# Mutations at the interface of a nanobody with UPF0201 protein GKC02_04435

The target was the archaeal UPF0201 protein GKC02_04435.

Target sequence: MPQVTVRVSCFPTEDPEKVKQAILNIFPGSAFEKGETGYFAKTTSLERFKEVLRDLRILDTARTRLLKGREGNRTAFALNKQVAYVGKVSFVEERLALGSIDVVIDDVELGAVIDDIAPKTVDGEIP

Starting nanobody, numbered sequentially rather than by an antibody scheme: EVQLVESGGGLVQPGGSLRLSCAASGFTLSSYIMAWFRQAPGKEREFVAESESPSRTIYGASVVGRFTMSRDDSKNTVYLQMNSLRAEDTAVYYCAARSKSSSSFRFKYWGQGTLVTVSS

Predicted structure:
Amino acid sequence: MPQVTVRVSCFPTEDPEKVKQAILNIFPGSAFEKGETGYFAKTTSLERFKEVLRDLRILDTARTRLLKGREGNRTAFALNKQVAYVGKVSFVEERLALGSIDVVIDDVELGAVIDDIAPKTVDGEIP
Amino acid sequence: EVQLVESGGGLVQPGGSLRLSCAASGFTLSSYIMAWFRQAPGKEREFVAESESPSRTIYGASVVGRFTMSRDDSKNTVYLQMNSLRAEDTAVYYCAARSKSSSSFRFKYWGQGTLVTVSS
């Protein structure tokens, strides 16, 4: 099973429940832990994340980002907090100063996990 | 010049423990995300742990509960305490670093590795 770890900052001016809801919109069923400056969340399910990528028709972008962040059997990427709050996905390359949802996925068969999340497409379609 | 130097590898029996160290130079550890990876012969590089700060560490599924990563920013050193070692933990262990300010989520700096062999 893939191991998904999420880290998100929660600035003093932010509503913690909205910050948590942004994560739950993409990774439902996540177990939260309070960190020093935000939250950690863990899950083994990628099903909602996969659904959102397909609904938004951004599989090629997602695959590029998952491969770009790959080191062996782990990949890492960042998502926009405000976009996640409305139940959508936008990948960010922004630095930590702007605040993001930072995601690490590790699995002994990561190549297959990436193919399942974001398969290669032909003319915008999954072959 | 940035350098990462691992030490502490060796031969250990199954169920044993080992502590690895990674001495960093050429940068301030507190500005970096530090990680441990490992690679067995013929296998893909495997994520072991990464740490943004002393209180923020993520572990790979195969080592969670058995390995503990720590960092001492004042000594520019990271550690990996490996307990309940198994034969499948046999690998070359690498220390890696990436800047917290980088937009890349891949690790830029790597040590030469230290060999851990778990064998009866």
């Amino acid at each position: 099973m893939p191991q998904v770890t999420v880290r998100v900052s929660c600035f003093p001016t932010e509503d913690p429940e909205k910050v948590k809801q942004a994560i739950l919109n993409i990774f439902p069923g996540s177990a939260f832990e309070k960190g020093e400056t935000g939250y950690f969340a863990k899950t083994t399910s990628l099903e909602r994340f996969k659904e959102v990528l397909r609904d938004l028709r951004i599989l090629d972008t997602a695959r590029t980002r998952l491969l770009k962040g790959r080191e062996g059997n782990r990949t890492a990427f960042a998502l926009n907090k405000q976009v996640a709050y409305v139940g959508k996905v936008s990948f960010v390359e922004e630095r930590l100063a702007l605040g993001s949802i930072d995601v690490v996925i590790d699995d002994v068969e990561l190549g297959a996990v990436i193919d399942d999340i974001a398969p290669k497409t032909v003319d915008g379609e999954i072959p | 010049e940035v350098q990462l130097v691992e030490s502490g590898g060796g031969l250990v029996q199954p169920g044993g423990s080992l502590r690895l160290s990674c001495a960093a130079s050429g940068f301030t550890l507190s500005s970096y995300i530090m990680a441990w990876f490992r690679q067995a012969p013929g296998k893909e590089r495997e994520f072991v742990a990464e740490s943004e700060s002393p209180s923020r560490t993520i572990y790979g599924a195969s080592v969670v509960g058995r390995f503990t990563m720590s960092r001492d920013d004042s000594k520019n050193t990271v550690y990996l305490q490996m307990n309940s070692l198994r034969a499948e933990d046999t690998a070359v262990y690498y220390c890696a670093a990436r800047s917290k300010s980088s937009s890349s989520f891949r690790f830029k700096y790597w040590g030469q590795g230290t060999l851990v062999t778990v064998s009866s």

All structures and changes in binding described here were predicted by computation, and none was observed experimentally.

## The middle of CDR3

The first trial made the mutation F105K in CDR3 of the binder. F105 lay against target residues A76, F77 and A78, and its backbone formed a hydrogen bond with target R74. Predicted affinity rose, and the variant became the current lead. The lysine kept the backbone bond and the contacts with A76 and F77, but no longer reached A78. Elsewhere, binder R45 gained a salt bridge with target E71, and binder S55 and R56 settled against target E36 and R7, respectively, while binder R106 lay less closely against E71. The hydrocarbon stem of lysine could apparently cover enough of this strand, and the benefit may have come from the adjustments around it.

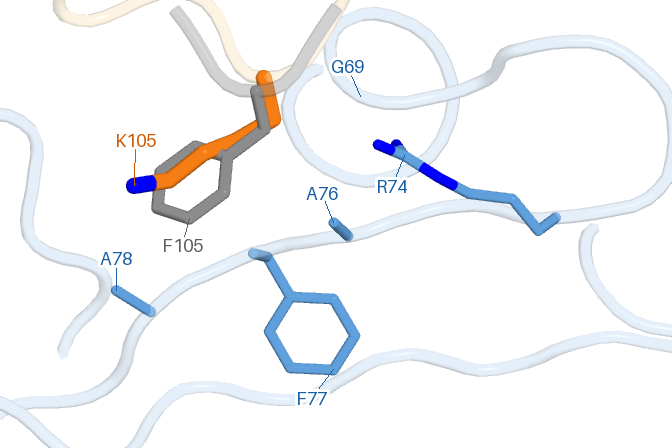
F105K is shown with target G69, R74, A76, F77 and A78, with the old side chain in gray, the new one in orange and the target's residues in blue. Dashes in these pictures mark polar contacts in a single prediction; some don't hold up in repeat predictions, and the text doesn't count them.

The next trial introduced S103R, at a binder serine that rested against target E93. Predicted affinity was essentially unchanged, and the mutation was not kept. The arginine retained that contact and extended to target E94, forming a salt bridge, but the bridge between binder R45 and target E71 disappeared. The gain and loss may have cancelled, or the new pair may have been worth little, as is common for charges exposed to water.

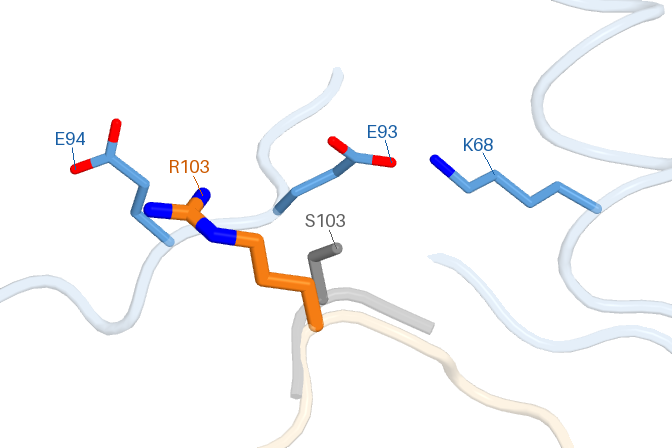
S103R is shown beside target K68, E93 and E94.

## CDR2 and the far end of CDR3

In CDR2, binder R56 lay against target R7, despite their like charges, and formed a hydrogen bond with target T37. Its replacement by glutamate, R56E, was expected to hurt binding severely. The variant could not be placed reliably on the target, so there were no new contacts to interpret. An acid next to R7 might have seemed attractive, but the target's E33 and E36 also lay in this region and may have repelled it.

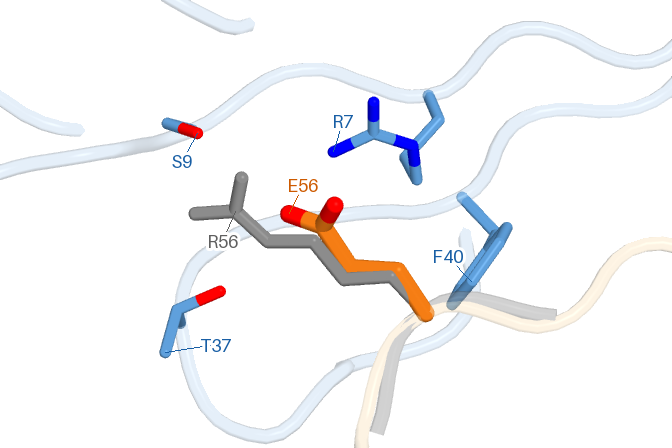
R56E is shown near target R7, S9, T37 and F40, with the variant superimposed on the earlier design's pose.

The following trial placed leucine at the same position, R56L, again replacing the arginine that met target R7 and T37. This was predicted to leave binding about the same, and the current lead stood. L56 rested against R7 and formed a backbone hydrogen bond with it, and binder I58 also came into contact with R7. The bond to T37 was gone. A positive charge thus seemed dispensable at position 56, which suggests that the trouble with glutamate lay in its negative charge.

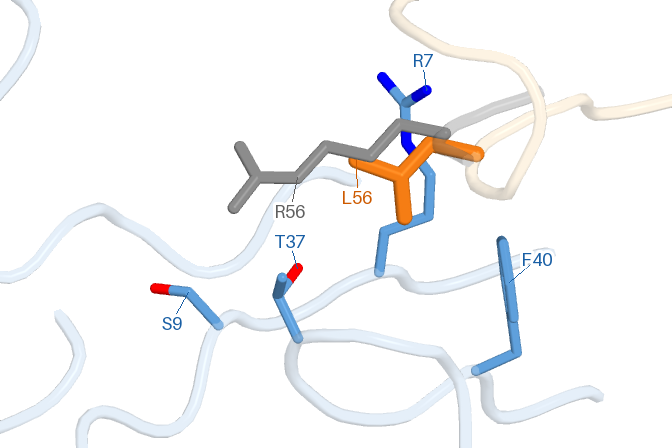
R56L is shown among target R7, S9, T37 and F40.

Binder R106, in CDR3, ran along target K68, G69 and R70, donated a hydrogen bond to the backbone of R70 and formed a salt bridge with E71. With the mutation R106F, predicted affinity fell sharply, and no dependable binding orientation emerged. Phenylalanine offers a broad nonpolar surface but has neither a charge nor a side-chain hydrogen bond donor. It was probably a poor match for the polar groups where this target helix gives way to a loop.

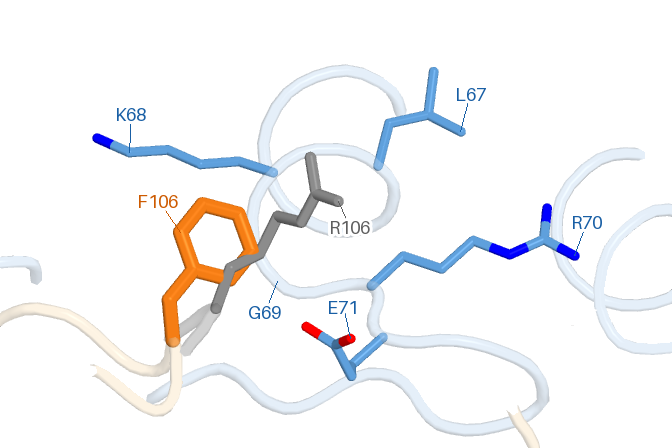
R106F is shown alongside target L67, K68, G69, R70 and E71.

The mutation I58R replaced a CDR2 isoleucine that sat on target T5 and V104, both in strands. It was predicted to diminish binding greatly, and left the nanobody's position uncertain. The valine and the methyl group of the threonine make a small nonpolar patch, well suited to isoleucine. A long, charged arginine would probably have fitted it badly, particularly with target R7 nearby.

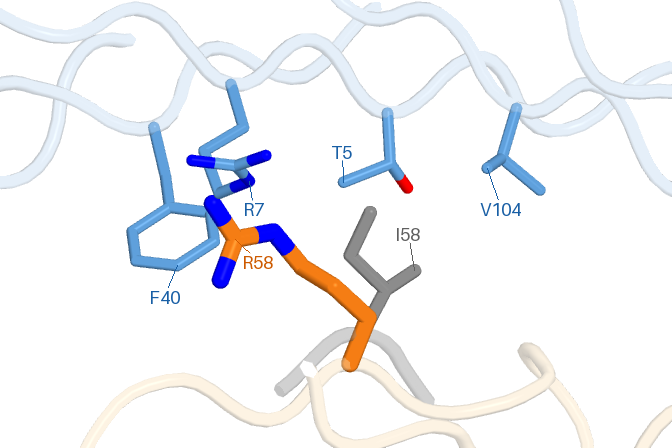
I58R is shown with target T5, R7, F40 and V104, the variant being overlaid on the earlier design's pose.

The next trial combined I58M with K100Q. Binder I58 contacted target T5 and V104, whereas K100, in CDR3, only grazed target R95. Together the mutations were expected to hurt binding badly, and the complex could not be modelled with confidence. Neither mutation was tested alone, so the loss could not be assigned to one of them. If I58M was responsible, nonpolar character was not sufficient, and the flexible, unbranched methionine lacked the shape that the patch required.

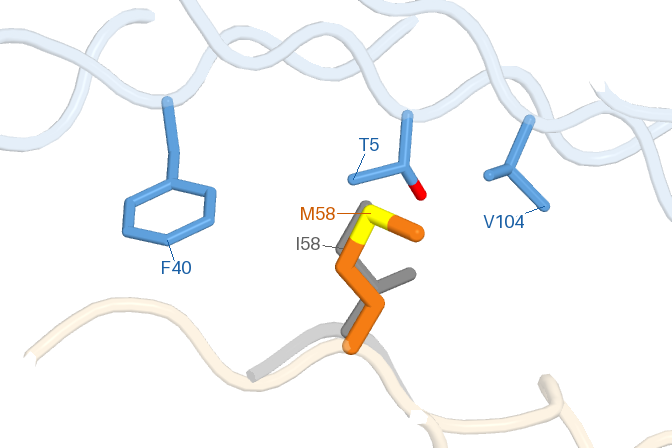
I58M is shown with target T5, F40 and V104, after placing the variant onto the earlier design's pose.

Binder F107, in CDR3, formed a backbone hydrogen bond with target E71. The mutation F107Y added only a hydroxyl group to its ring. Predicted affinity dropped steeply, with no trustworthy arrangement of the two proteins. The backbone bond did not explain this, since tyrosine could make it equally well. Possibly the ring occupied a confined space where a hydroxyl found no room or no partner.

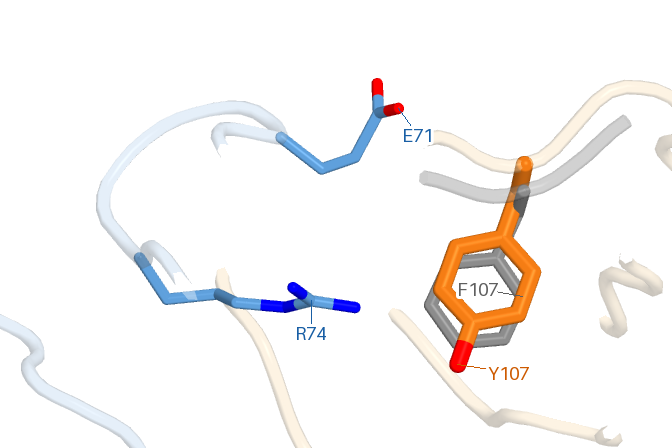
F107Y is shown next to target E71 and R74.

Two CDR3 mutations, S103K and R106Q, were then made together. Binder S103 touched target E93, and R106 held its contacts along target K68 to E71. The pair was predicted to diminish binding substantially, and the variant again lacked a well-defined position. Their effects could not be separated, but R106Q was the likelier cause, because position 103 had tolerated a basic residue and position 106 had already proved sensitive. Glutamine can donate hydrogen bonds, though it lacks the reach and charge of arginine.

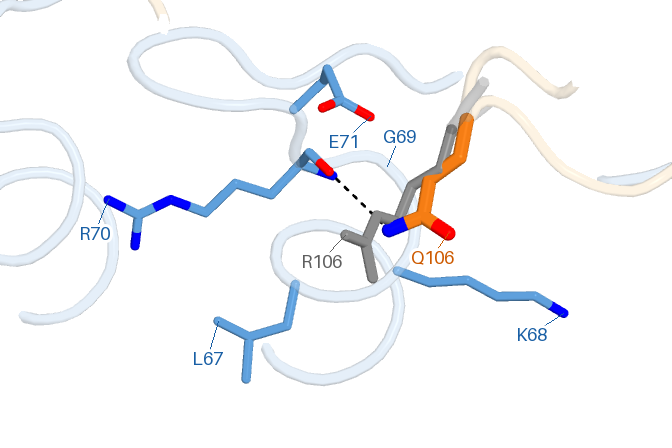
R106Q is shown against target L67, K68, G69, R70 and E71.

With I58T, the binder isoleucine over target T5 and V104 was exchanged for a smaller, more polar residue that branches at the same carbon. Predicted affinity fell far below that of the current lead, and no convincing complex was obtained. Threonine presumably covered too little of the patch and brought a hydroxyl onto a nonpolar surface. Taken together, the variants at position 58 suggested that the size, shape and hydrophobicity of isoleucine all mattered.

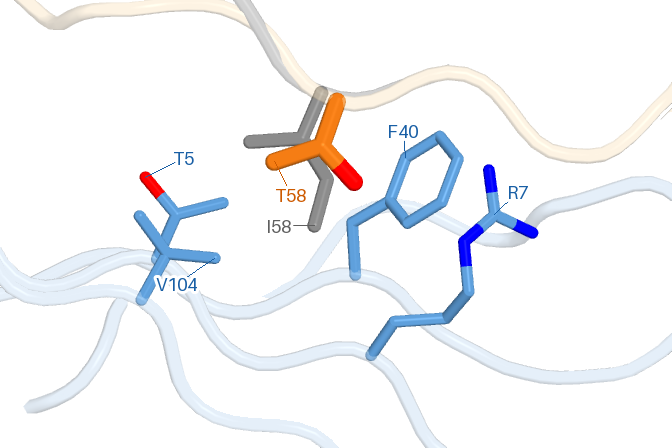
I58T is shown near target T5, R7, F40 and V104.

## The serines of CDR3

Binder S104 had no persistent contact with the target. Changing it to aspartate, S104D, made little difference to predicted affinity, and the mutation was set aside. The aspartate only brushed target K68, without forming a salt bridge, while binder R106 lost its bridge with target E71. That this loss was tolerated hinted that R106 mattered more for its fit along the target and its hydrogen bond to the R70 backbone than for this charge pair.

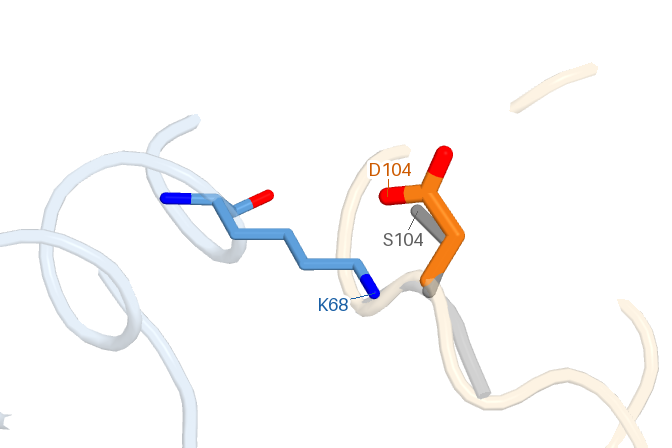
S104D is shown with target K68.

The mutation S99F put a large aromatic ring at another binder position that made no lasting contact with the target. It was expected neither to help nor to hurt, so the current lead still carried only F105K. The phenylalanine also failed to engage the target, and its added nonpolar surface probably had nothing there to cover.

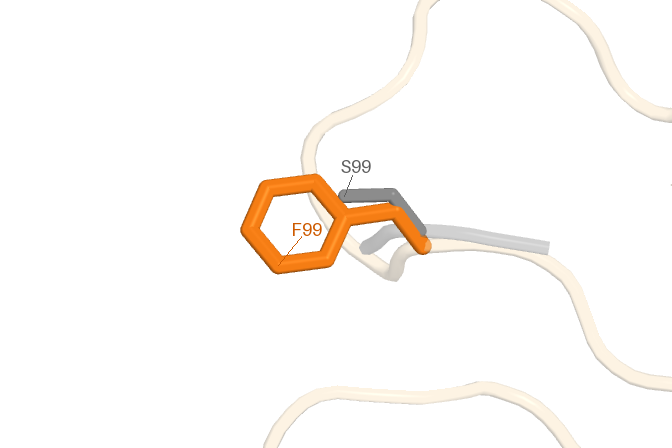
S99F is shown alone, as no target residue is close enough to be drawn.

## CDR2, CDR1 and the face of the target's sheet

The mutation P54G removed a CDR2 proline that had no stable contact with the target. It was predicted to boost binding, and the variant carrying F105K and P54G became the current lead. The glycine itself came only lightly against target E36 and T37. However, binder R56 gained a salt bridge with target E33 and no longer held its charge close to target R7. The contact between binder S55 and target E36 was lost, as was the bridge between binder R45 and target E71. Glycine permits backbone angles that proline forbids, and this freedom probably let the loop present R56 more favorably.

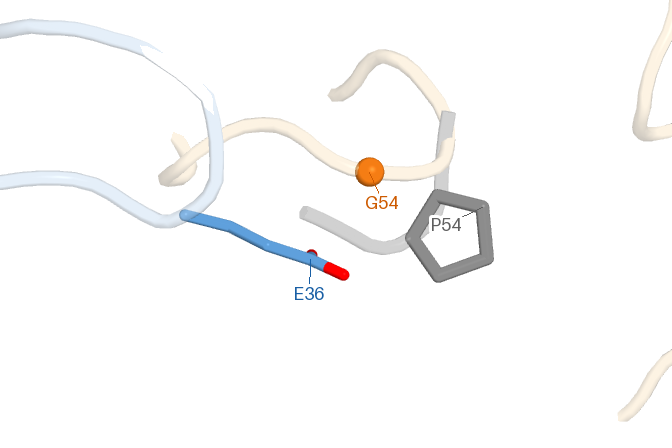
P54G is shown beside target E36.

The next trial paired E50D with S55R, both in CDR2. Binder E50 formed a salt bridge with target R74, and S55 rested against target R7. Predicted affinity rose, and both mutations were carried into the current lead. The shorter D50 changed partners, making a salt bridge and a backbone hydrogen bond with R7. R55 still lay against R7, but also reached target S9 with a hydrogen bond and target D102 with a salt bridge. The loop now appeared to complement both the basic and the acidic groups on this face of the sheet, although the contribution of each mutation was not isolated.

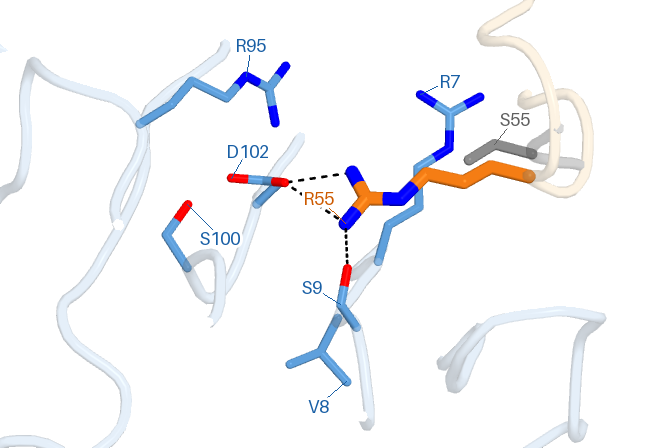
S55R is shown with target R7, V8, S9, R95, S100 and D102.

Binder Y59, also in CDR2, made only a marginal contact with target D106. The mutation Y59K was expected to hurt binding considerably, and the variant found no reliable position on the target. So slight a contact did not account for the loss, especially as lysine might have paired with the aspartate. The tyrosine may instead have supported the nanobody's own structure next to I58.

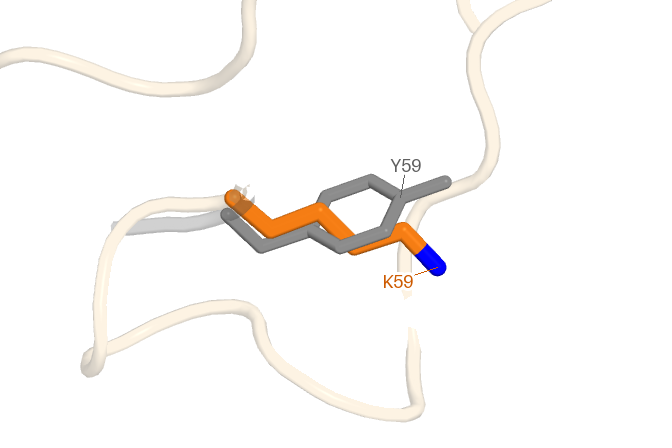
Y59K is shown without target residues, none being near enough to draw.

In CDR1, I33E placed an acid at a binder position that had no consistent target contact. Predicted affinity stayed level, and the mutation was not adopted. The new glutamate formed salt bridges with target R7 and R74. Binder D50 also paired with R74, the backbone of binder G54 bonded to target T37, and the like charges of binder R98 and target R74 were no longer close. Against these gains, the backbone hydrogen bonds from binder K105 to target R74 and from binder F107 to target E71 were lost. Those losses, with the cost of drawing a charged group out of water, may have offset the new bridges.

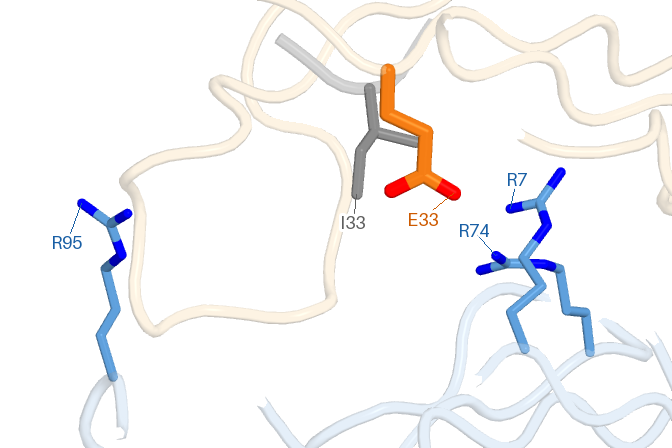
I33E is shown with target R7, R74 and R95.

## The complete interface

The best design carried E50D, P54G, S55R and F105K. It was predicted to bind far better than the starting nanobody, and its interface was modelled with confidence.

Final sequence: EVQLVESGGGLVQPGGSLRLSCAASGFTLSSYIMAWFRQAPGKEREFVADSESGRRTIYGASVVGRFTMSRDDSKNTVYLQMNSLRAEDTAVYYCAARSKSSSSKRFKYWGQGTLVTVSS

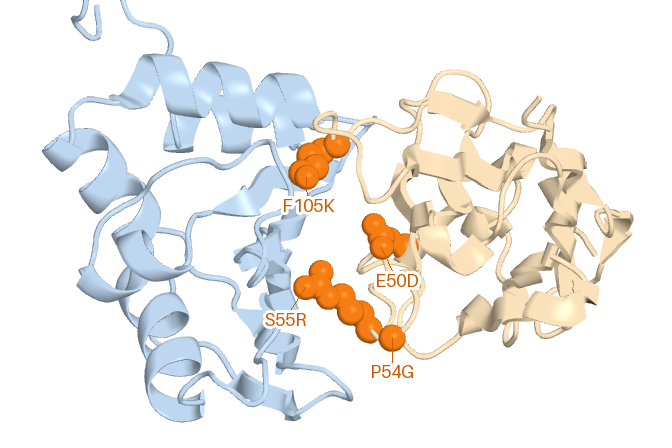
The whole final complex is shown with the target in pale blue, the binder in pale orange and the side chains that differ from the start as orange spheres.

On the target's sheet, the predictions favored a nonpolar, branched side chain over T5 and V104, supplied by binder I58, with a charged network beside it. In that network, the binder acids D50 and E52 paired with target R7, binder R55 reached target S9 and D102, and binder R56 met target E33. A flexible glycine at binder position 54 was preferred to proline, while position 56 had also accepted leucine before that change.

Along the target's K68 to A76 stretch, the predictions favored arginine at binder position 106, phenylalanine at 107 and lysine over phenylalanine at 105. Binder framework residues F37, E44, R45, E46, F47 and W110 also engaged this stretch, and A61 met target Q3 and D106, but none of these was varied.

The changes to avoid, on these predictions, were an acid at binder position 56, a hydroxyl on the ring at 107, lysine in place of Y59, and the tested replacements of I58 and R106. Adding charges at positions 33, 103 or 104, or bulk at 99, brought no predicted benefit, even where new salt bridges formed.